Substitutions in a nanobody designed against ribonuclease P protein component 4

The target was ribonuclease P protein component 4 from Halobacteria, a subunit of the enzyme that trims the 5′ leader from precursor tRNA.

Target sequence, possibly a single domain of the protein: MSVAAERIERLHELARAAASDSDDERAREYVRLARRVAERNRLRLPRTFRRFTCDRCDRYLRPGTNARVRLQDGHVVITCDCGSHARYPYDNGAGDTEDEGSADENESETADRSRS

The site spanned helices, strands and loops, with arginines scattered around several hydrophobic patches. The binder was a nanobody, whose three variable loops are called CDR1, CDR2 and CDR3.

Starting nanobody: QVQLVESGGGMVQPGGSLRLSCAASGFDIDFYDLSWVRRAPGKGPEWVSTIEAFYDRTSYADSVKGRFTISRDNAKNTLYLQMNSLKPEDTALYYCTAELMKLDDPGDGELSYWGQGTQVTVSS

Predicted structure:
């Protein structure tokens, strides 16, 4: 594991711990820093880190508090309070590759190019 | 096919250690609360430990607290139980379970899965 990847994993742990303590602003700062580290090093955030954070506003998601979680048509649908949506199959976890109707967090702000 | 497969059980002397693994396939464990449950000979199921989705908050039965450590690795799709300072009373068939995390609008979507178990025997 590269030094950058190790930093990203530590930042994920810090973000999760801060969110667990209800320190959402600190959690968000760790998420932003991790994204900067990933960008500078041409890395993608690990799957769980991506799934547990909002791509639009960088919140670490806290179901029931700053995010809503629902089952819809064979998917877990996570909606951030900022309006961003993400969809993940719960019966057939083939990673985070989008299928028709998944990962539609852009529909709340931009042209409706994402399908659900 | 959804499957949970436990491994790492065996025979060990009192005071010994074992590490159990539970490998999931057919689904991603990311959004599931994961638990270990054990069944001693002639007894009903006893909850051992749970690790939550998202926060990895852990909880333990009083009988194992301080001796057992639950952990998860979502990238490997695997749940673990590190068992230290084992006692004869820990002898049981150990199962892992996965329960979809609590939903804001739970409808008919409650989902849970169980493994077939791995035997742990602690004998003097």
């Amino acid at each position: 594991m590269s030094v950058a990847a190790e930093r990203i994993e530590r930042l994920h742990e810090l973000a999760r711990a801060a969110a667990s303590d209800s320190d959402d602003e600190r959690a968000r700062e760790y998420v932003r820093l991790a994204r900067r580290v990933a960008e500078r090093n041409r890395l993608r955030l690990p799957r769980t880190f991506r799934r547990f954070t909002c791509d639009r506003c960088d919140r670490y998601l806290r179901p029931g508090t700053n995010a809503r979680v629902r089952l819809q048509d064979g998917h877990v649908v996570i909606t951030c309070d900022c309006g961003s949506h993400a969809r993940y199959p719960y019966d057939n976890g083939a990673g985070d590759t989008e299928d028709e109707g998944s990962a539609d967090e852009n529909e709340s702000e931009t042209a409706d190019r994402s399908r659900s | 096919q959804v499957q949970l497969v436990e491994s790492g059980g065996g025979m060990v002397q009192p005071g010994g250690s074992l590490r159990l693994s539970c490998a999931a396939s057919g689904f991603d464990i990311d959004f599931y609360d994961l638990s270990w449950v054990r069944r001693a000979p002639g007894k009903g199921p006893e909850w051992v430990s749970t690790i939550e989705a998202f926060y990895d908050r852990t909880s333990y039965a009083d009988s194992v607290k301080g001796r057992f450590t639950i952990s998860r690795d979502n990238a490997k799709n695997t749940l673990y139980l590190q068992m230290n300072s084992l006692k004869p009373e820990d002898t049981a068939l150990y199962y892992c379970t996965a329960e979809l995390m609590k939903l804001d609008d739970p409808g008919d979507g409650e989902l849970s899965y169980w493994g077939q178990g791995t035997q742990v025997t602690v004998s003097s």

All structures and outcomes here came from computed predictions of the interface, and none was checked by experiment. Numbering runs sequentially along each chain and follows no antibody scheme.

In the starting model, CDR1 lay against the target's helical residues Arg47, Thr48, Arg51 and Phe52 and reached across to Val76, Ile78, Tyr88 and Tyr90. CDR2 met the helix carrying Arg16, Ala19 and Ser20, along with the loop from Leu61 to Pro63, while CDR3 ran beside the strand from Arg68 to Leu71. Each mutant was made from the running best and compared with it.

1. L103W replaced a CDR3 leucine that rested against the target's Val69 and Leu71. The substitution was predicted to be harmful, and leucine stayed. The mutant could not be placed reliably on the target, so its contacts offered no explanation. Tryptophan may simply have been too bulky to lie along this strand.

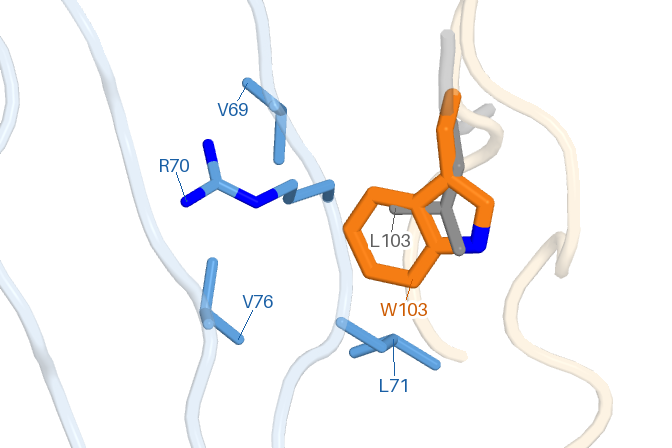
L103W is shown with the old side chain in gray, the new one in orange, and target residues Val69, Arg70, Leu71 and Val76 in blue. Only one of the repeated predictions is pictured each time, with dashes for its possible hydrogen bonds; only those that persist from model to model count as bonds in the text.

2. G26L added a side chain in CDR1, where glycine had only grazed the target's Asp91 and Asn92. This was expected to enhance affinity, and the mutant became the running best. Leu26 formed a hydrogen bond from its own backbone to that of target Asn92. Since the bond involved no side-chain atoms, the likely benefit was conformational: leucine is less flexible than glycine and may have held the main chain in a suitable position.

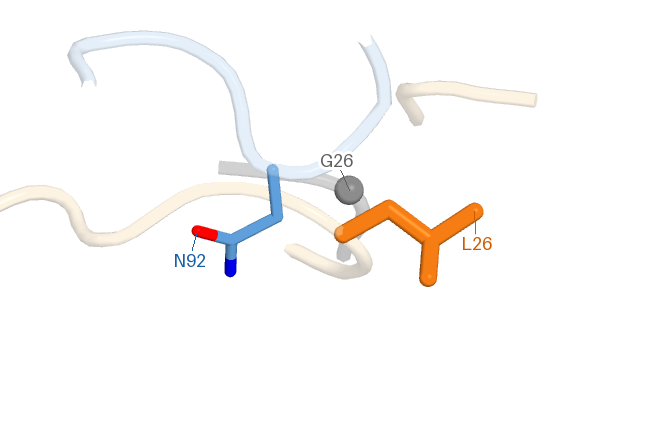
G26L is shown beside target Asn92.

3. F31Y put a hydroxyl on a CDR1 ring nestled among the target's Arg51, Phe52, Val76, Ile78 and Tyr88. It was computed to be unfavorable and was dropped. Tyr31 hydrogen-bonded to the Arg51 backbone but no longer touched Val76, and binder Tyr32 lost its bond to target Tyr90. New contacts from binder Tyr55 and Leu111 did not compensate. A hydroxyl probably fitted poorly in this largely hydrophobic pocket and shifted the ring.

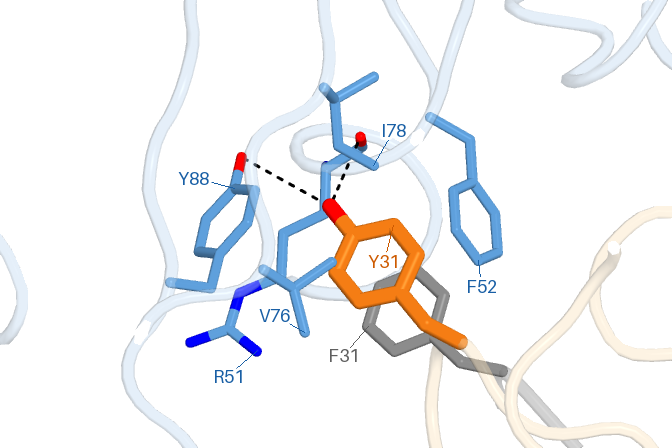
F31Y is shown among target Arg51, Phe52, Val76, Ile78 and Tyr88.

4. D28Q neutralized a CDR1 aspartate that leaned on target Arg47 and formed salt bridges with Arg47 and Arg51. The change was expected to reduce affinity, so Asp28 remained. Glutamine still touched Arg47 and hydrogen-bonded to Arg51, but the salt bridges were gone, as was the backbone bond between binder Leu26 and target Asn92. A neutral amide was apparently a poor substitute for a carboxylate next to these positive side chains.

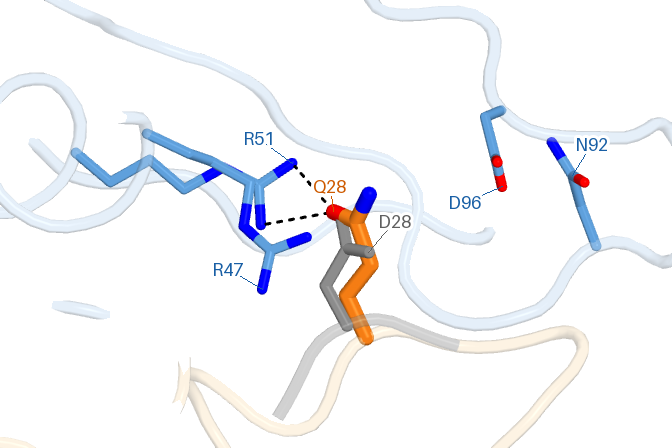
D28Q is shown with target Arg47, Arg51, Asn92 and Asp96.

5. F54Y altered a CDR2 phenylalanine that sat against the target's Phe52, Leu61 and Pro63. This mutant was computed to be unfavorable and was set aside. Tyr54 kept those neighbors, added Arg16, Tyr60 and Arg62, and made hydrogen bonds to Arg16 and the Leu61 backbone. However, binder Tyr55 came away from target Ala19 and Ser20, and binder Tyr32 lost its bond to target Tyr90. Accommodating the hydroxyl seems to have cost more elsewhere than it gained locally.

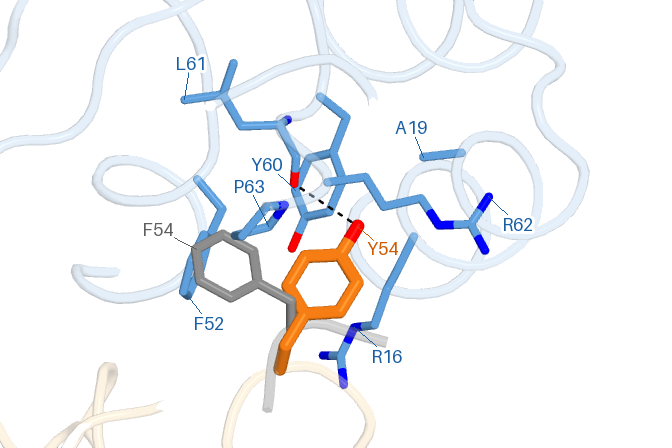
F54Y is shown with target Arg16, Ala19, Phe52 and the stretch from Tyr60 to Pro63.

6. D28S put a small alcohol in place of the CDR1 aspartate paired with target Arg47 and Arg51. It was predicted to be harmful and was not kept. Serine managed only a hydrogen bond to Arg51, and the bond from binder Tyr32 to target Tyr90 disappeared. Both a longer and a shorter neutral residue had now fallen short, which pointed to charge as the useful property at position 28.

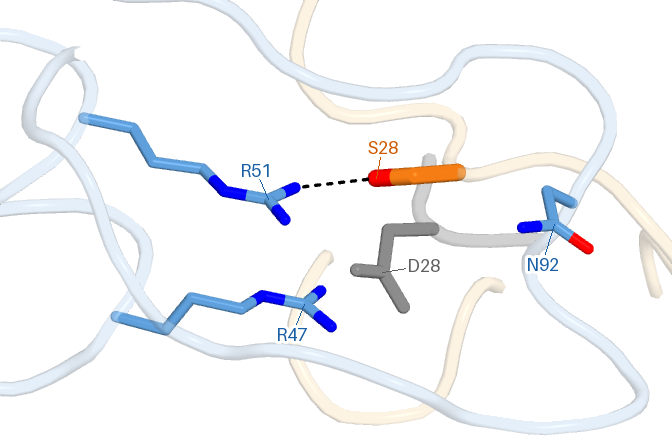
D28S is shown near target Arg47, Arg51 and Asn92.

7. D56G removed the CDR2 side chain that formed a salt bridge with target Arg16. Affinity was expected to fall, and the aspartate was retained. Glycine made no lasting contact with the target, and binder Leu26 lost its backbone bond to target Asn92. The missing charge pair was the simplest explanation, although a more flexible CDR2 could also have contributed.

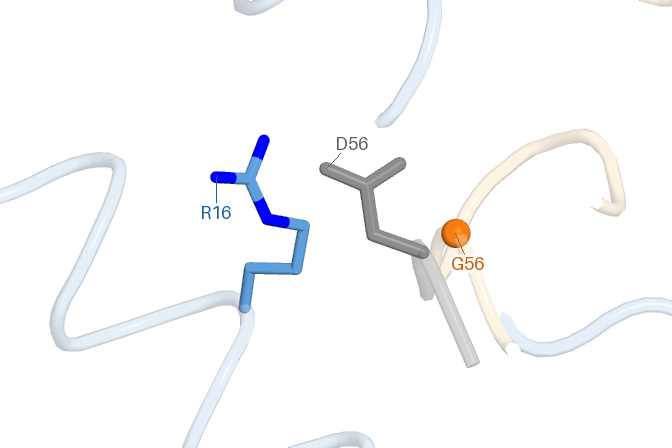
D56G is shown beside target Arg16.

8. Y32D exchanged a CDR1 tyrosine, hydrogen-bonded to the backbone of target Tyr90, for a short acidic residue. The result was computed to be strongly unfavorable, and Tyr32 stayed. No dependable arrangement of the complex emerged. Aspartate presumably could not match the reach or bulk of tyrosine, which suggested that even an arginine-rich site would accept negative charge only in particular places.

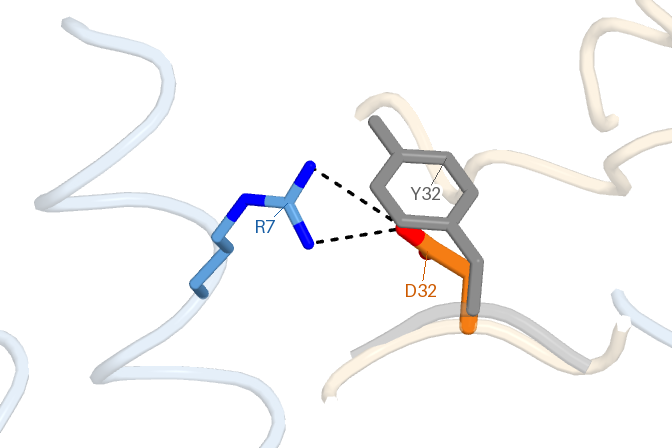
Y32D is shown near target Arg7, with the previous binder superimposed on the mutant's placement.

9. D105I placed a branched hydrophobic residue in CDR3, where the aspartate of the running best only brushed target Val69 and Arg70. The substitution was predicted to be harmful and was discarded. Isoleucine made just a glancing contact with Arg70, so the contacts did little to explain the result. The aspartate may have offered longer-range attraction to that arginine or been better suited to a position exposed to water.

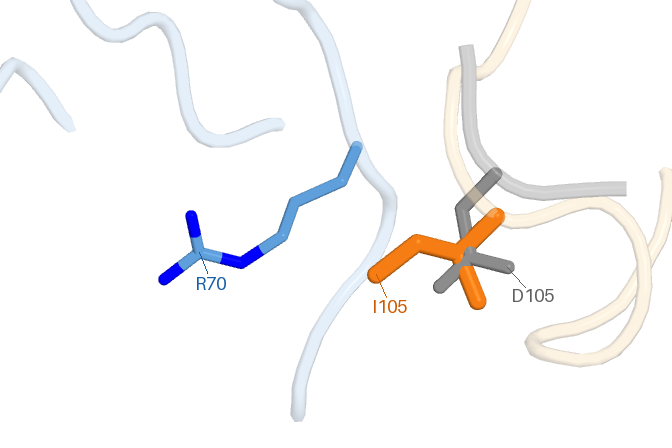
D105I is shown next to target Arg70.

10. F54K introduced a positive charge where the CDR2 ring met target Phe52, Leu61 and Pro63. It was expected to reduce affinity sharply, leaving the running best unchanged. The model gave no trustworthy position for the mutant. Lysine probably failed to cover the hydrophobic patch, and it may also have been repelled by the target's nearby Arg16 and Arg62.

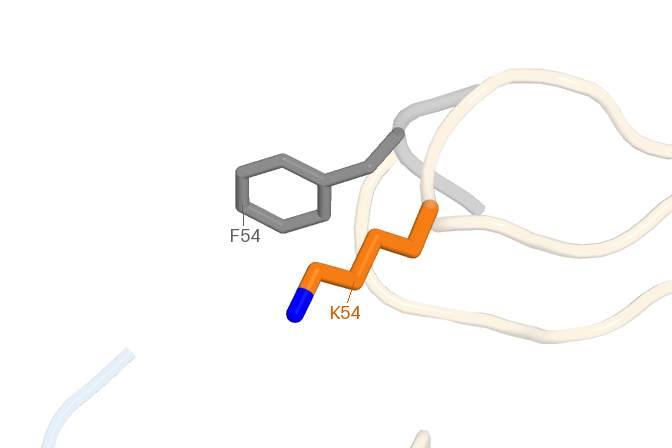
F54K is shown with the previous binder overlaid on the mutant's placement and no target residue near enough to draw.

11. D30S changed a CDR1 aspartate that formed salt bridges with target Arg47 and Arg51, hydrogen-bonded to Thr48 and touched Phe52. This was predicted to be very harmful, and Asp30 was kept. The way the mutant would sit on the target was left uncertain. The same exchange had cost less at position 28, so Asp30 appeared to be the more important partner for these arginines.

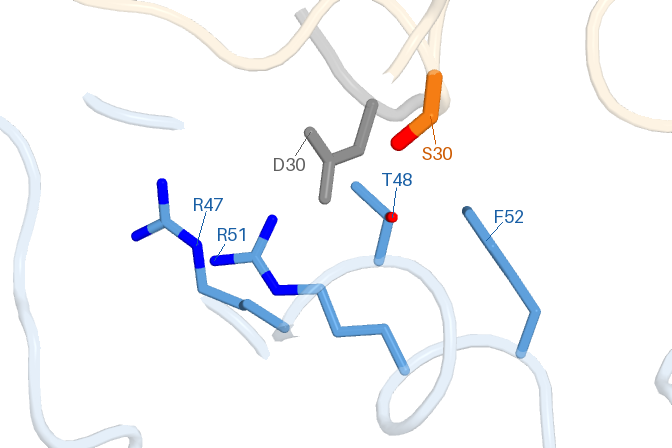
D30S is shown with target Arg47, Thr48, Arg51 and Phe52.

12. F54E brought a negative charge to the CDR2 position facing target Phe52, Leu61 and Pro63. It was computed to be highly unfavorable and was rejected. Here too, the binder had no reliable placement. Taken with the tyrosine and lysine mutants, this suggested that the patch needed a nonpolar partner, since a hydroxyl carried a cost and a charge of either sign carried a much larger one.

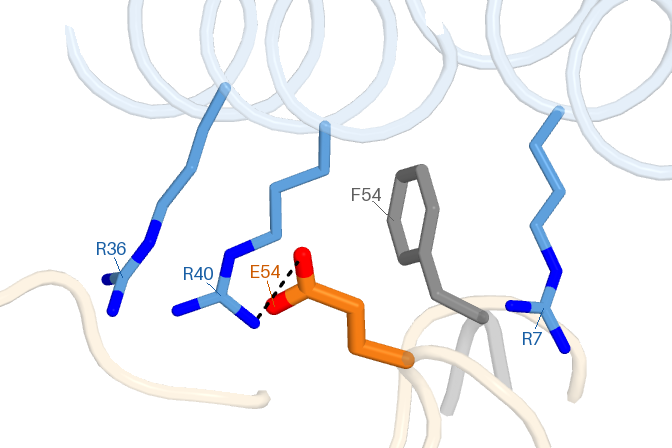
F54E is shown with target Arg7, Arg36 and Arg40, the previous binder having been aligned to the mutant's placement.

13. Y55F took the hydroxyl off a CDR2 tyrosine lying against target Ala19, Ser20 and Arg62. The change was predicted to be helpful, and it joined G26L in the running best. Phe55 preserved those contacts and also reached target Arg16 and Tyr60. Without a polar tip to accommodate, the ring could probably settle more closely between the helix and the loop, where the aliphatic parts of the arginines offered additional nonpolar surface.

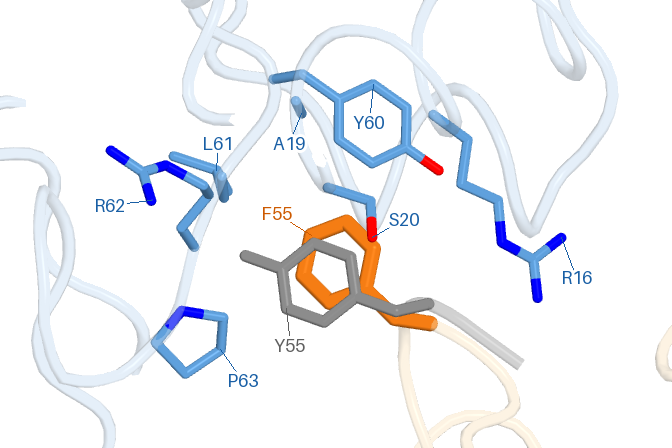
Y55F is shown among target Arg16, Ala19, Ser20 and Tyr60 through Pro63.

14. L111I swapped a CDR3 leucine that touched target Tyr90 for its isomer. This was computed to be favorable and was carried forward with G26L and Y55F. Ile111 touched the same tyrosine, so the contacts did not reveal the source of the gain. Isoleucine branches closer to the backbone, which might have steadied the loop or improved the fit against the ring.

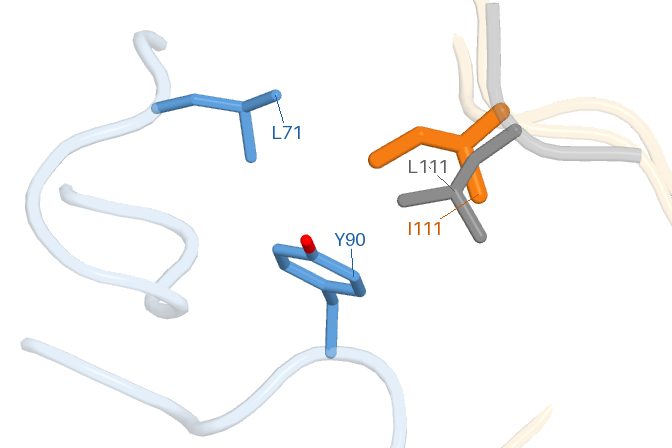
L111I is shown with target Leu71 and Tyr90.

15. D30T replaced the CDR1 aspartate that, in the current running best, bridged to target Arg47 and Arg51 and lay against Phe52. A large reduction in affinity was expected, and the mutant was dropped. Threonine retained only the Phe52 contact. Nearby, binder Asp28 stopped packing against target Arg47, and binder Phe31 lost touch with target Phe52. As with serine, a hydroxyl apparently could not replace the charge, which may also have helped seat the rest of CDR1.

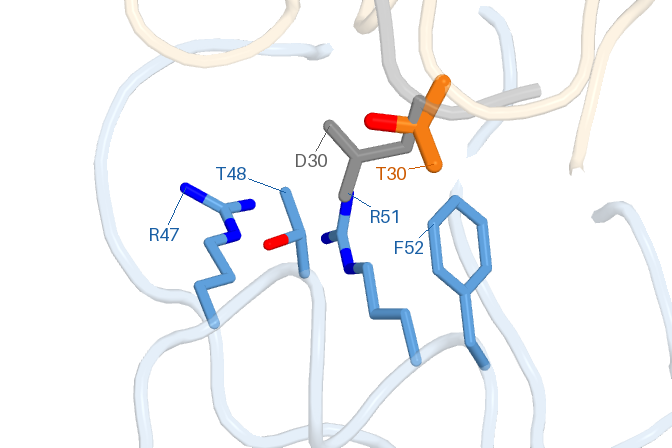
D30T is shown against target Arg47, Thr48, Arg51 and Phe52.

16. F55R put arginine in place of the CDR2 ring that contacted target Arg16, Ala19, Ser20, Tyr60 and Arg62. It was predicted to be severely harmful, so Phe55 stayed. Arg55 merely skimmed Arg16 and gave up the other contacts, although binder Phe54 picked up Tyr60 and Arg62. Repulsion from the flanking target arginines, together with the loss of the ring, was the likely cause.

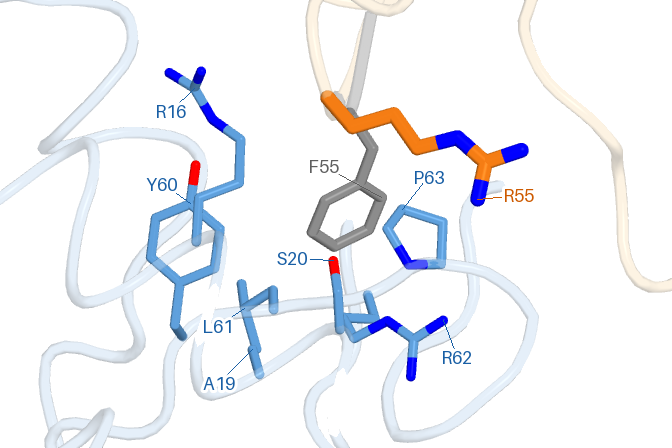
F55R is shown with target Arg16, Ala19, Ser20 and the loop from Tyr60 to Pro63.

17. F31W enlarged the CDR1 ring surrounded by target Arg51, Phe52, Val76, Ile78 and Tyr88. The mutant was computed to be very unfavorable and went no further. Tryptophan touched all the same residues, and the only contact lost was the packing of binder Asp28 against target Arg47, which hardly accounted for so large an effect. Since tyrosine had also done worse, the pocket probably had little room for anything larger or more polar than phenylalanine.

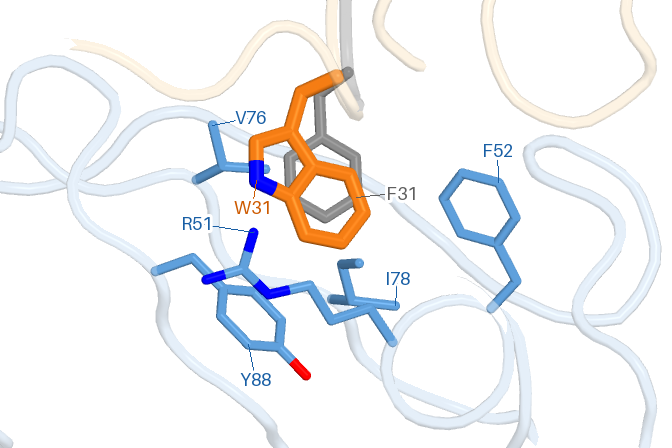
F31W is shown amid target Arg51, Phe52, Val76, Ile78 and Tyr88.

18. E99P changed a CDR3 glutamate that had no persistent contact with the target. It was expected to reduce affinity greatly, and Glu99 was retained. Proline made no lasting contact either, but the nanobody adopted a different position on the target. Proline restricts the backbone and lacks an amide hydrogen, so it may have distorted the base of CDR3 and displaced the contact residues that follow.

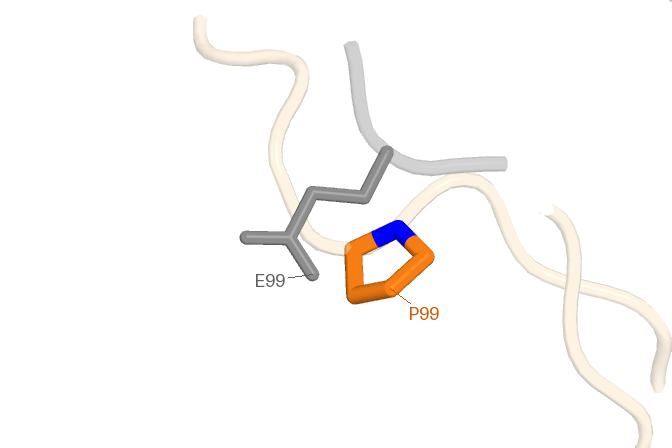
E99P is shown with the previous binder superimposed on the mutant's placement and no target residue within drawing distance.

19. F55Y restored the hydroxyl to the CDR2 ring lying among target Arg16, Ala19, Ser20, Tyr60 and Arg62, this time with Ile111 in the binder. The reversal was predicted to be very harmful, and Phe55 was kept. Tyr55 held on to Ala19, Ser20 and Arg62 but lost Arg16 and Tyr60, the very contacts that phenylalanine had gained. This supported the idea that the hydroxyl kept the ring from seating fully.

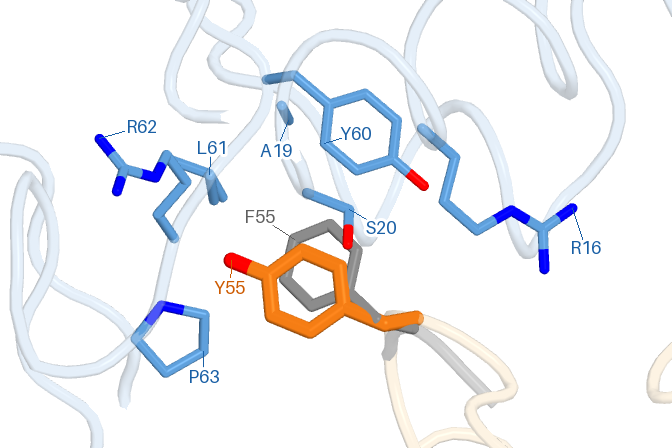
F55Y is shown alongside target Arg16, Ala19, Ser20 and Tyr60 through Pro63.

The best design overall was G26L/Y55F/L111I. It was computed to be far more favorable than the starting nanobody, and its interface was predicted with confidence.

Final nanobody: QVQLVESGGGMVQPGGSLRLSCAASLFDIDFYDLSWVRRAPGKGPEWVSTIEAFFDRTSYADSVKGRFTISRDNAKNTLYLQMNSLKPEDTALYYCTAELMKLDDPGDGEISYWGQGTQVTVSS

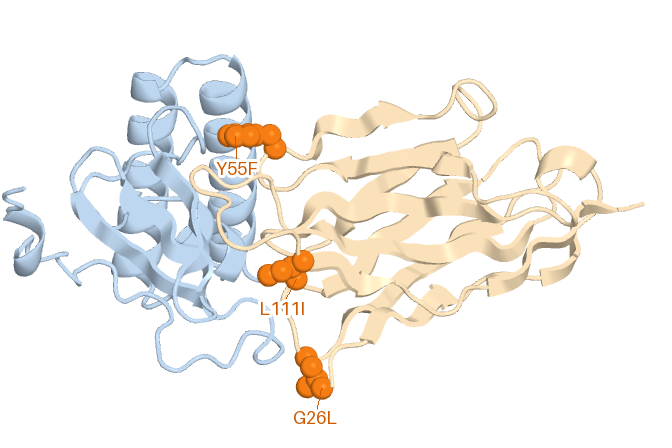
The whole final complex is shown with the target in pale blue, the binder in pale orange and the side chains of G26L/Y55F/L111I as orange spheres.

In the final model, the backbone of binder Leu26 bonded to target Gly93, where it had earlier bonded to Asn92, and binder Phe27 touched target Asp91. The exact pairing with that target loop was therefore uncertain.

For a binder to this site, the predictions favored phenylalanines on the hydrophobic patches and aspartates facing the arginines. Binder Phe31 suited the target pocket around Phe52, Ile78 and Tyr88, binder Phe54 covered Phe52, Leu61 and Pro63, and binder Phe55 fitted between the Arg16 helix and the Tyr60 loop. Binder Asp28 and especially Asp30 were preferred opposite target Arg47 and Arg51, as was binder Asp56 opposite target Arg16.

Around that core, the predictions favored leucine over glycine at binder position 26, and tyrosine at 32 and isoleucine at 111 beside target Tyr90. Along the target strand from Arg68 to Leu71, binder Leu100, Met101 and Leu103 supplied nonpolar contacts and Asp104 supplied backbone pairing, although only Leu103 among these was varied. The predictions argued against larger or hydroxyl-bearing rings at 31, hydroxyls or charges at 54 and 55, neutral replacements for the aspartates at 28, 30 and 56, tryptophan at 103, isoleucine at 105 and proline at the base of CDR3.